A binder for this site on a bacterial nuclear transport factor 2 family protein had to reconcile two kinds of chemistry. Nonpolar side chains on the target's helices lay beside charged groups, which give up water at a cost when a partner covers them. The binder was a nanobody of 118 residues. All structures and binding outcomes here were computational estimates, and none was measured.

Target sequence: MNTAEGVLDLHRVAINDRDLEAYRATMHFPFTYQNYSGVALTIATAADVGSAAQLPWNIILRSDPKWRQTTFDTVEAVARSVSSAVFKVRFRRIDDGGRASGAYQAIWIATFRDGRWGIQFRHNLGLEEA

Starting nanobody: QVQLVESGGGLVQAGGSLRLSCAASGSISGIYKMGWYRQAPGKERELVAAIFSFVSITYYADSVKGRFTISRDNAKNTVYLQMNSLKPEDTAVYYCAARKTRERFDYWGQGTQVTVSS

Predicted complex (target, then binder):
Amino acid sequence: MNTAEGVLDLHRVAINDRDLEAYRATMHFPFTYQNYSGVALTIATAADVGSAAQLPWNIILRSDPKWRQTTFDTVEAVARSVSSAVFKVRFRRIDDGGRASGAYQAIWIATFRDGRWGIQFRHNLGLEEA
Amino acid sequence: QVQLVESGGGLVQAGGSLRLSCAASGSISGIYKMGWYRQAPGKERELVAAIFSFVSITYYADSVKGRFTISRDNAKNTVYLQMNSLKPEDTAVYYCAARKTRERFDYWGQGTQVTVSS
């Protein structure tokens, strides 16, 4: 089933497994990413995906070298239309010893274009305040 | 372990058609991607087409768009590549590949030869 939730979950799997083909396939373009530490990038087309500096697992590993995978605590649709879904995501990073980080929050936006859902925007807000 | 068994390769004249099959067996829970790669002599292996489980996403290399169609029969855990309007440049060994969640490597079939004569 082609749903915004389905593509969001596959996009997360692609990041966890460092699967460039799945990562690219779950995106729509132009794609924008920002985070709490000043990373900002726009990727104009699918052909532009693949620069090592732009790949999410490389961005994560630079700040968290022991990161192994990301797990979602919650995925909440906060706005939705026939062509767009905006999700508030609460997630944790699991290290190579199985320990979970504090909770992070992010906004992920999926769009329906060309007959499929794809992720068009991510903004990682950083660690949730206690 | 995942086992992938390919079939359907062979010799065909330009303009003809072939259908490749790849049956997956073993520990197949968690497979999220299956696809076809090809490798011609002296060239790097390239992704031709892929299908992503649980979403309606397919991928095709530009050189095969409009001619090749990937599909999946979930009941049989089998992926097909329908190859139409074949050209001599499609000549290669075609490999089925699959990838499971939480694994950072692909499972590969043995490959099947496709030869397109002019």

Residues were numbered sequentially along each chain, without an antibody numbering scheme. Each candidate carried edits to the nanobody and was compared with the parent, the best design up to that point.

## Candidate 1: Ile57→Asn

Ile57, in the binder's CDR2 loop, rested against target Ala25 and Thr26. The Asn variant was predicted to preserve affinity, and the parent stayed. Asn57 lay against target Arg116 instead. Binder Tyr32 gained contact with target Ala22, while CDR2 lost contacts with target Asn2, Gly6 and Leu10. The gains and losses may have roughly cancelled.

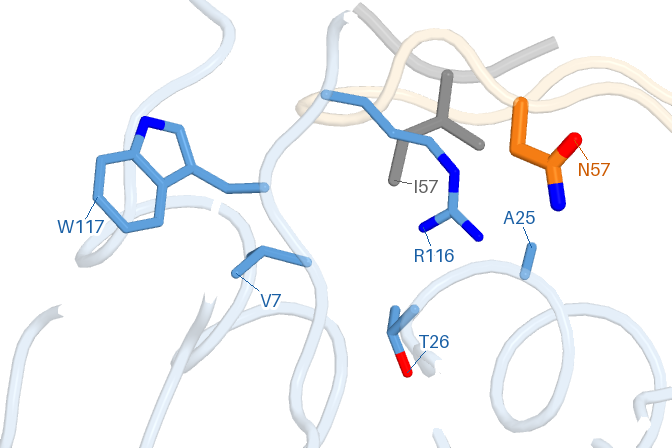
Ile57→Asn near target Ala25, Thr26 and Arg116, with the old side chain gray, the new one orange and target residues blue. Each close-up shows one of several predicted models, with close polar atoms joined by dashes; some don't hold up in repeat predictions, and the text doesn't count them.

## Candidate 2: Phe52→Leu

Phe52, also in CDR2, covered target Leu10, Ala22 and Ala25. Predicted binding by the Leu variant surpassed that of the parent, and the edit was carried forward. Leu52 kept Leu10 and Ala22, while binder Tyr59 now met target Glu21 and Ala25 and hydrogen-bonded to Glu21. The smaller side chain probably preserved the nonpolar contact while letting Tyr59 settle in.

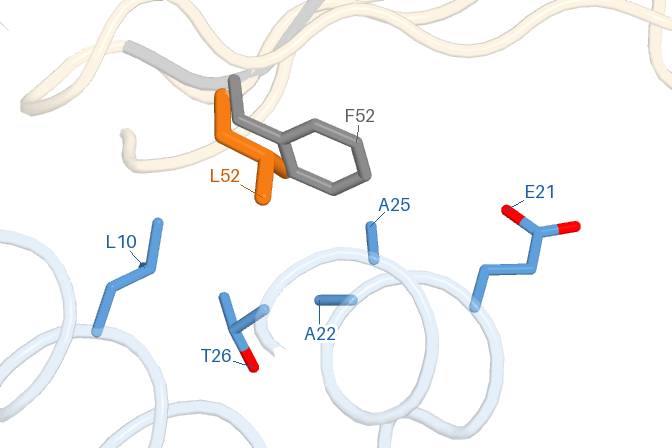
Phe52→Leu beside target Leu10, Glu21, Ala22 and Ala25.

## Candidate 3: Phe54→Ile and Thr101→Trp

Phe54 in CDR2 grazed target Met1 and Leu10, and Thr101 in CDR3 sat against target Val13. When modeled, the pair appeared to impair binding severely and was discarded. Ile54 only brushed Met1, and Trp101 made little contact with target Val13 and Asp17. Binder Arg102 lost its hydrogen bond to target Gln69. The bulky indole may have disturbed CDR3, but neither edit was tested alone.

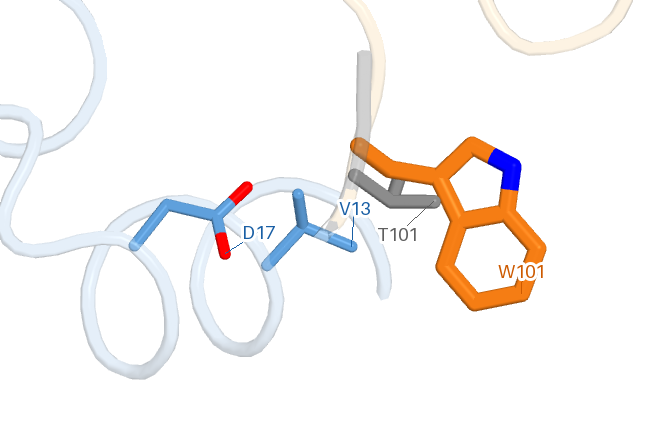
Thr101→Trp near target Val13 and Asp17.

## Candidate 4: Ile28→Thr and Phe54→Gly

Ile28 in CDR1 had no lasting contact with the target, and Phe54 lay just within reach of target Met1 and Leu10. The computed verdict was improved binding, so both edits entered the parent. Thr28 stayed off the interface, while Gly54 formed a backbone-to-backbone hydrogen bond with Met1. Binder Tyr37 and Arg99 gained contact with target Glu21 and Asp19, respectively. Glycine's flexibility may have helped the loop fit, although a contribution from Thr28 could not be excluded.

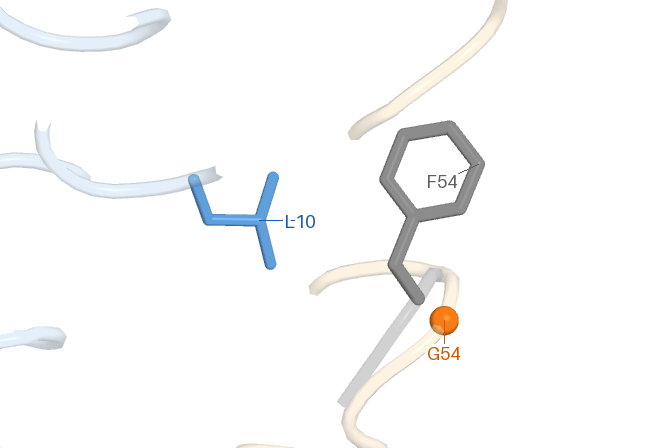
Phe54→Gly near target Leu10.

## Candidate 5: Arg99→Gln and Thr101→Tyr

In CDR3, Arg99 hydrogen-bonded to the backbone of target Asp17 and lay against target Asp19. Thr101 skimmed target Val13 and Asp17. Following these edits, the complex was predicted to be far less stable, and the parent stood. No reliable binding arrangement emerged. Removing a positive charge beside the aspartates or adding a large ring could each have been responsible.

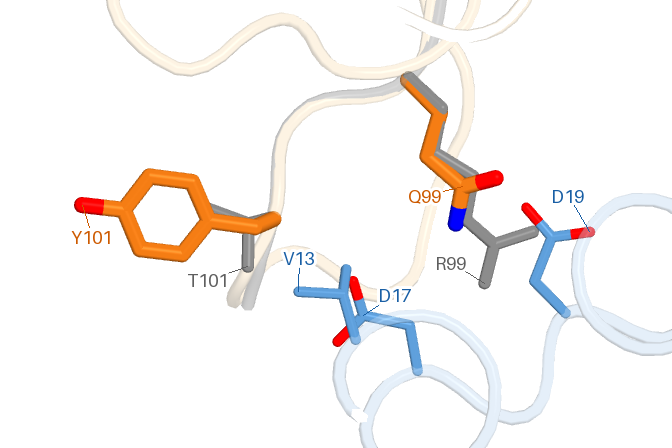
Arg99→Gln and Thr101→Tyr laid onto the parent's pose, with target Val13, Asp17 and Asp19.

## Candidate 6: Tyr32→His

Tyr32 in CDR1 contacted target Leu10, Val13 and Asp19, and hydrogen-bonded to Asp19. The His variant was dropped, with much weaker predicted binding. It could not be placed on the target with confidence. Tyrosine offered a ring to the nonpolar residues and a hydroxyl to the acid, and the shorter, more polar histidine probably could not serve both.

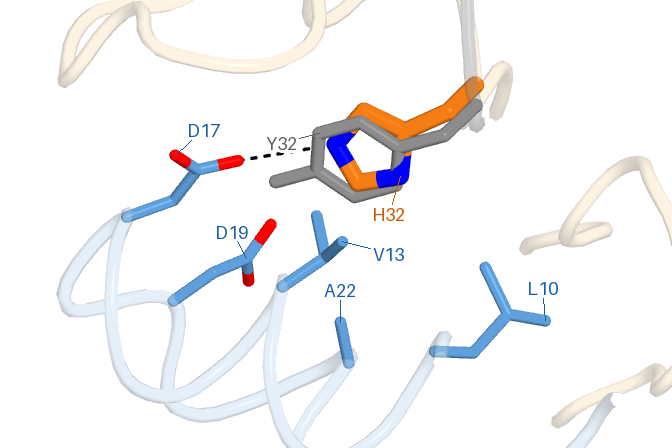
Tyr32→His among target Leu10, Val13, Asp17, Asp19 and Ala22.

## Candidate 7: Arg99→Leu

This edit replaced only the arginine that reached the backbone of target Asp17 and leaned on Asp19. It was predicted to lower affinity sharply and was rejected. The modeled complex was too uncertain to assign contacts. Leucine's side chain has neither charge nor a hydrogen-bond donor, which likely made it a poor partner for this acidic patch.

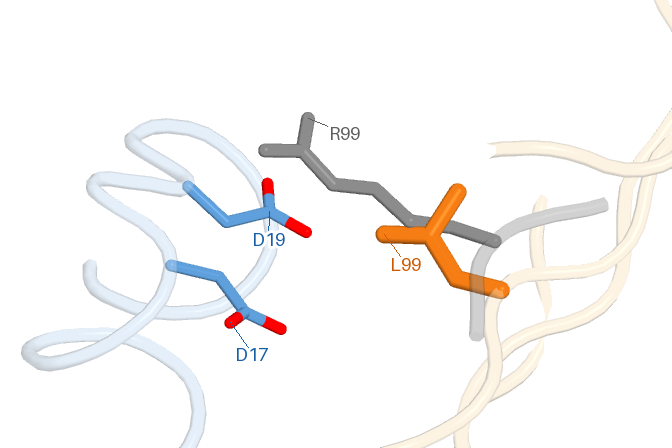
Arg99→Leu beside target Asp17 and Asp19.

## Candidate 8: Tyr59→His

Tyr59 in CDR2 lay across target Glu21 and Ala25 and hydrogen-bonded to Glu21. Computed binding by the His variant trailed far behind that of the parent, which was retained. His59 only grazed Glu21, and the binder's framework Tyr37 lost its packing against the same glutamate. Histidine was probably too short to reproduce tyrosine's contacts.

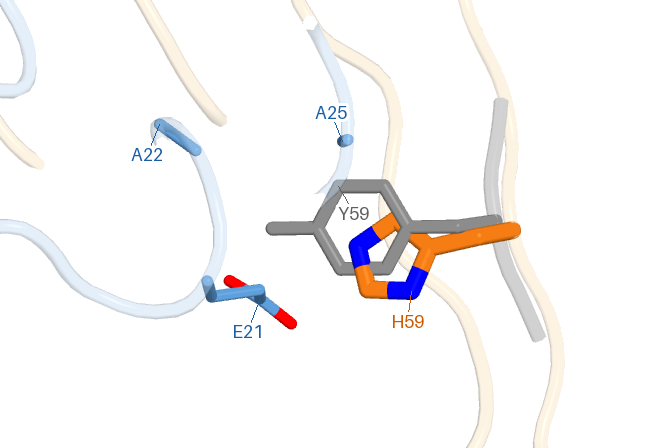
Tyr59→His near target Glu21, Ala22 and Ala25.

## Candidate 9: Arg99→Lys

Here another positive residue replaced Arg99, the partner of target Asp17 and Asp19. In the model, the edit appeared to weaken binding greatly, so arginine stayed. Lys99 still touched Asp19 but lost the bond to the Asp17 backbone. Binder Tyr37 and Tyr59 also lost their hydrogen bonds to target Glu21. Charge alone thus seemed insufficient: the reach and geometry of arginine's guanidinium group probably mattered, consistent with the Gln and Leu results.

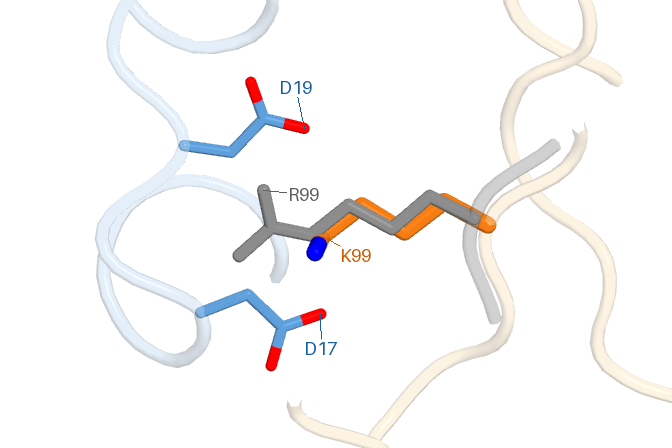
Arg99→Lys beside target Asp17 and Asp19.

## Candidate 10: Leu52→Phe

Leu52 contacted target Leu10 and Ala22, and this edit restored the original ring in a parent now carrying Thr28 and Gly54. The prediction was weakened binding, and leucine was kept. Phe52 regained target Ala25, but binder Tyr59 lost both its packing and its hydrogen bond with target Glu21. This mirrored candidate 2 and supported the inference that the ring kept Tyr59 from its partner.

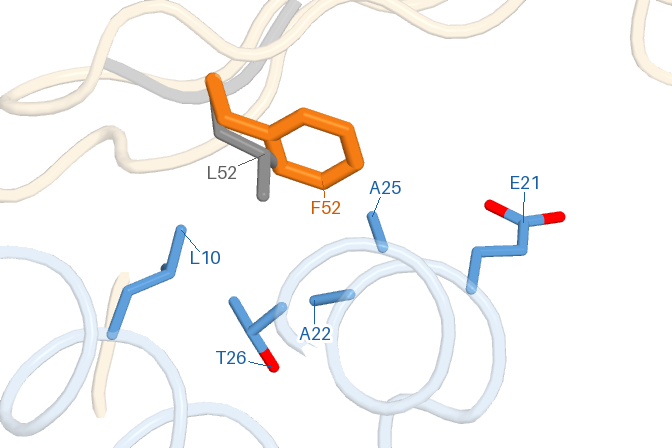
Leu52→Phe beside target Leu10, Glu21, Ala22 and Ala25.

## Candidate 11: Arg102→Gly

Arg102 in CDR3 hydrogen-bonded to target Asp17 through its own backbone. Following the edit, the modeled complex was more stable, and this candidate became the parent. Gly102 kept that bond and added a backbone hydrogen bond to target Arg68. The side chain seemed dispensable, and removing it may have freed the backbone or eased repulsion from nearby target arginines.

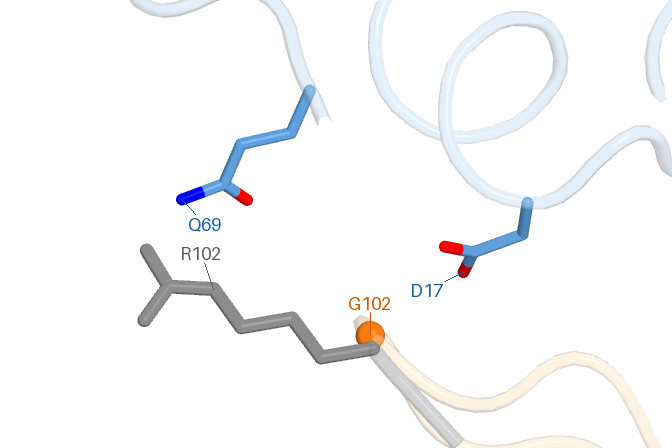
Arg102→Gly near target Asp17 and Gln69.

## Candidate 12: Tyr32→Ile and Thr101→Ser

Tyr32 spanned target Leu10, Val13 and Asp19, while Thr101 rested on Val13. This variant was set aside, as it was expected to bind far worse. No trustworthy complex was obtained. Isoleucine could not replace tyrosine's hydrogen bond to Asp19, a plausible cause given candidate 6, but the effect of Ser101 was not isolated.

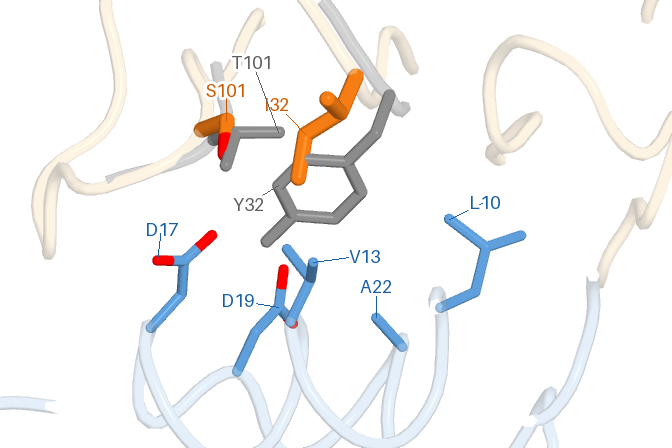
Tyr32→Ile and Thr101→Ser with target Leu10, Val13, Asp17 and Asp19.

## Candidate 13: Leu52→Ala and Arg99→Leu

Leu52 met target Leu10 and Ala22, and Arg99 engaged target Asp17 and Asp19. The pair was predicted to be strongly affinity-lowering and was not adopted. Its position on the target remained uncertain. Arg99→Leu had already done as much by itself, so this candidate said little about alanine at position 52.

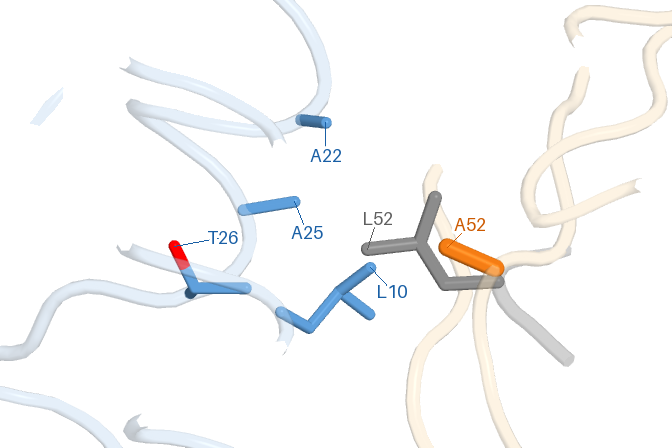
Leu52→Ala laid onto the parent's pose, with target Leu10, Ala22, Ala25 and Thr26.

## Candidate 14: Lys33→Arg and Ser53→Ile

Lys33 in CDR1 formed salt bridges with target Asp19 and Glu21, and Ser53 in CDR2 brushed target Leu10. Predicted binding exceeded that of the parent, and both edits were carried forward. Arg33 kept the salt bridges, and Ile53 still only brushed Leu10. Binder Leu52 gained target Ala25, while binder Thr101 lost target Val13. Arginine's broad charged group may have suited the paired acids, but the contacts did not clearly explain the gain or assign it to either edit.

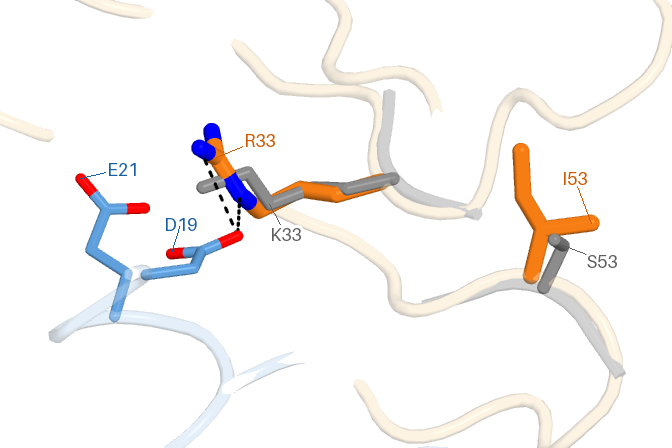
Lys33→Arg and Ser53→Ile, with target Asp19 and Glu21.

## Candidate 15: Val55→Trp

Val55 in CDR2 nestled against target Gly6, Val7 and Leu10, and its backbone hydrogen-bonded to target Asn2. Modeling suggested that tryptophan impaired binding, so valine remained. Trp55 touched Gly6 and Leu10 and hydrogen-bonded to the Gly6 backbone, but lost Asn2 and Val7. Binder Leu52 also lost target Ala25. The large ring probably displaced a loop that had fitted closely.

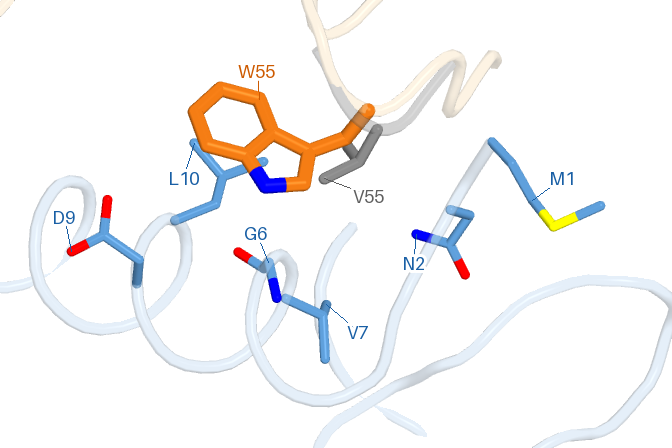
Val55→Trp among target Asn2, Gly6, Val7 and Leu10.

## Candidate 16: Gly54→Trp and Tyr59→Lys

Gly54 by now only skimmed target Met1, while Tyr59 hydrogen-bonded to target Glu21 and lay against it and Ala25. The computed result was weaker binding, and the parent was unchanged. Trp54 reached target Leu10, but Lys59 lost tyrosine's contacts and sat near the positive charge of target Arg24. That loss and repulsion may have outweighed the new packing, though the edits were not separated.

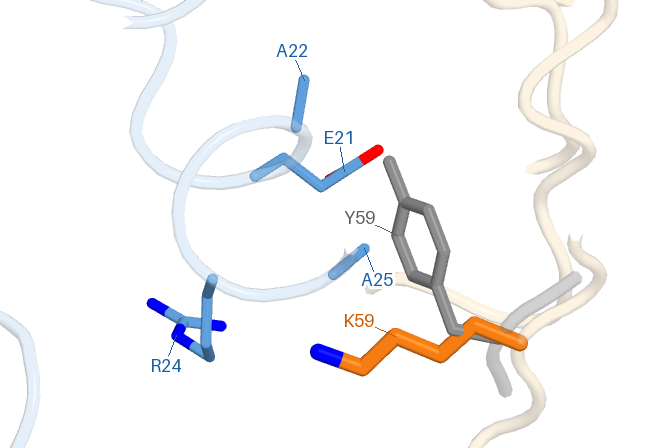
Tyr59→Lys near target Glu21, Arg24 and Ala25.

## Candidate 17: Arg33→Glu and Leu52→Ile

Arg33 paired with target Asp19 and Glu21, and Leu52 covered target Leu10, Ala22 and Ala25. With these edits, the complex was predicted to be much less stable, and neither was kept. No dependable placement was found. A negative charge facing the target's carboxylates was the likelier cause, although isoleucine's different branching could have contributed.

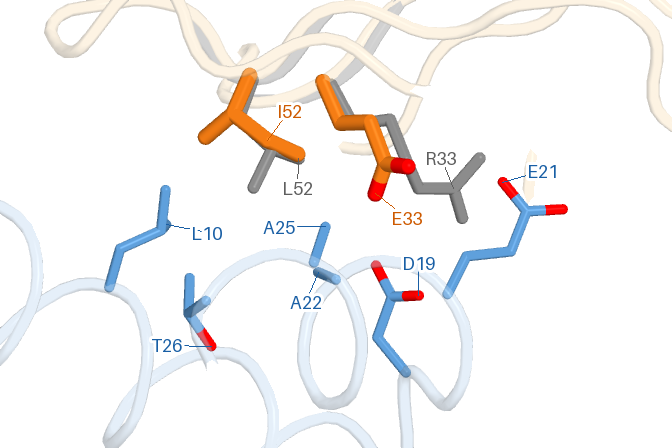
Arg33→Glu and Leu52→Ile laid onto the parent's pose, with target Leu10, Asp19, Glu21, Ala22 and Ala25.

## What the predictions favored

The best design was candidate 14, carrying Ile28→Thr, Lys33→Arg, Phe52→Leu, Ser53→Ile, Phe54→Gly and Arg102→Gly. It was predicted to bind far better than the starting nanobody, with a confidently modeled interface.

Final nanobody: QVQLVESGGGLVQAGGSLRLSCAASGSTSGIYRMGWYRQAPGKERELVAAILIGVSITYYADSVKGRFTISRDNAKNTVYLQMNSLKPEDTAVYYCAARKTGERFDYWGQGTQVTVSS

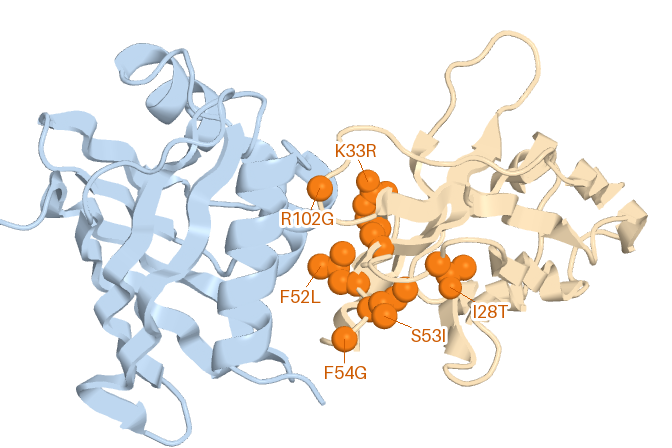
The final complex, with the target pale blue, the binder pale orange and side chains that differ from the start as orange spheres.

Around target Asp17, Asp19 and Glu21, the predictions favored positive charge and well-placed hydrogen-bond donors. Binder position 99 called specifically for arginine, while position 33 bridged the acids with lysine or, in the best design, arginine. Tyrosines at binder positions 32 and 59 combined nonpolar contact with bonds to Asp19 and Glu21, respectively. Binder Tyr37 and Arg104 also made hydrogen bonds but were never varied.

Against the target's helices, the predictions favored modest aliphatic side chains, with leucine at binder position 52 and valine at 55. Glycine suited position 102, where the backbone made the contact, and was carried at 54 as part of a pair.

The changes to avoid were large rings at binder positions 52 and 55, histidine at 32 or 59, and the tested replacements for Arg99, even lysine. Bulk at 101, lysine at 59 and an acid at 33 also looked unfavorable, though each was seen only alongside another edit.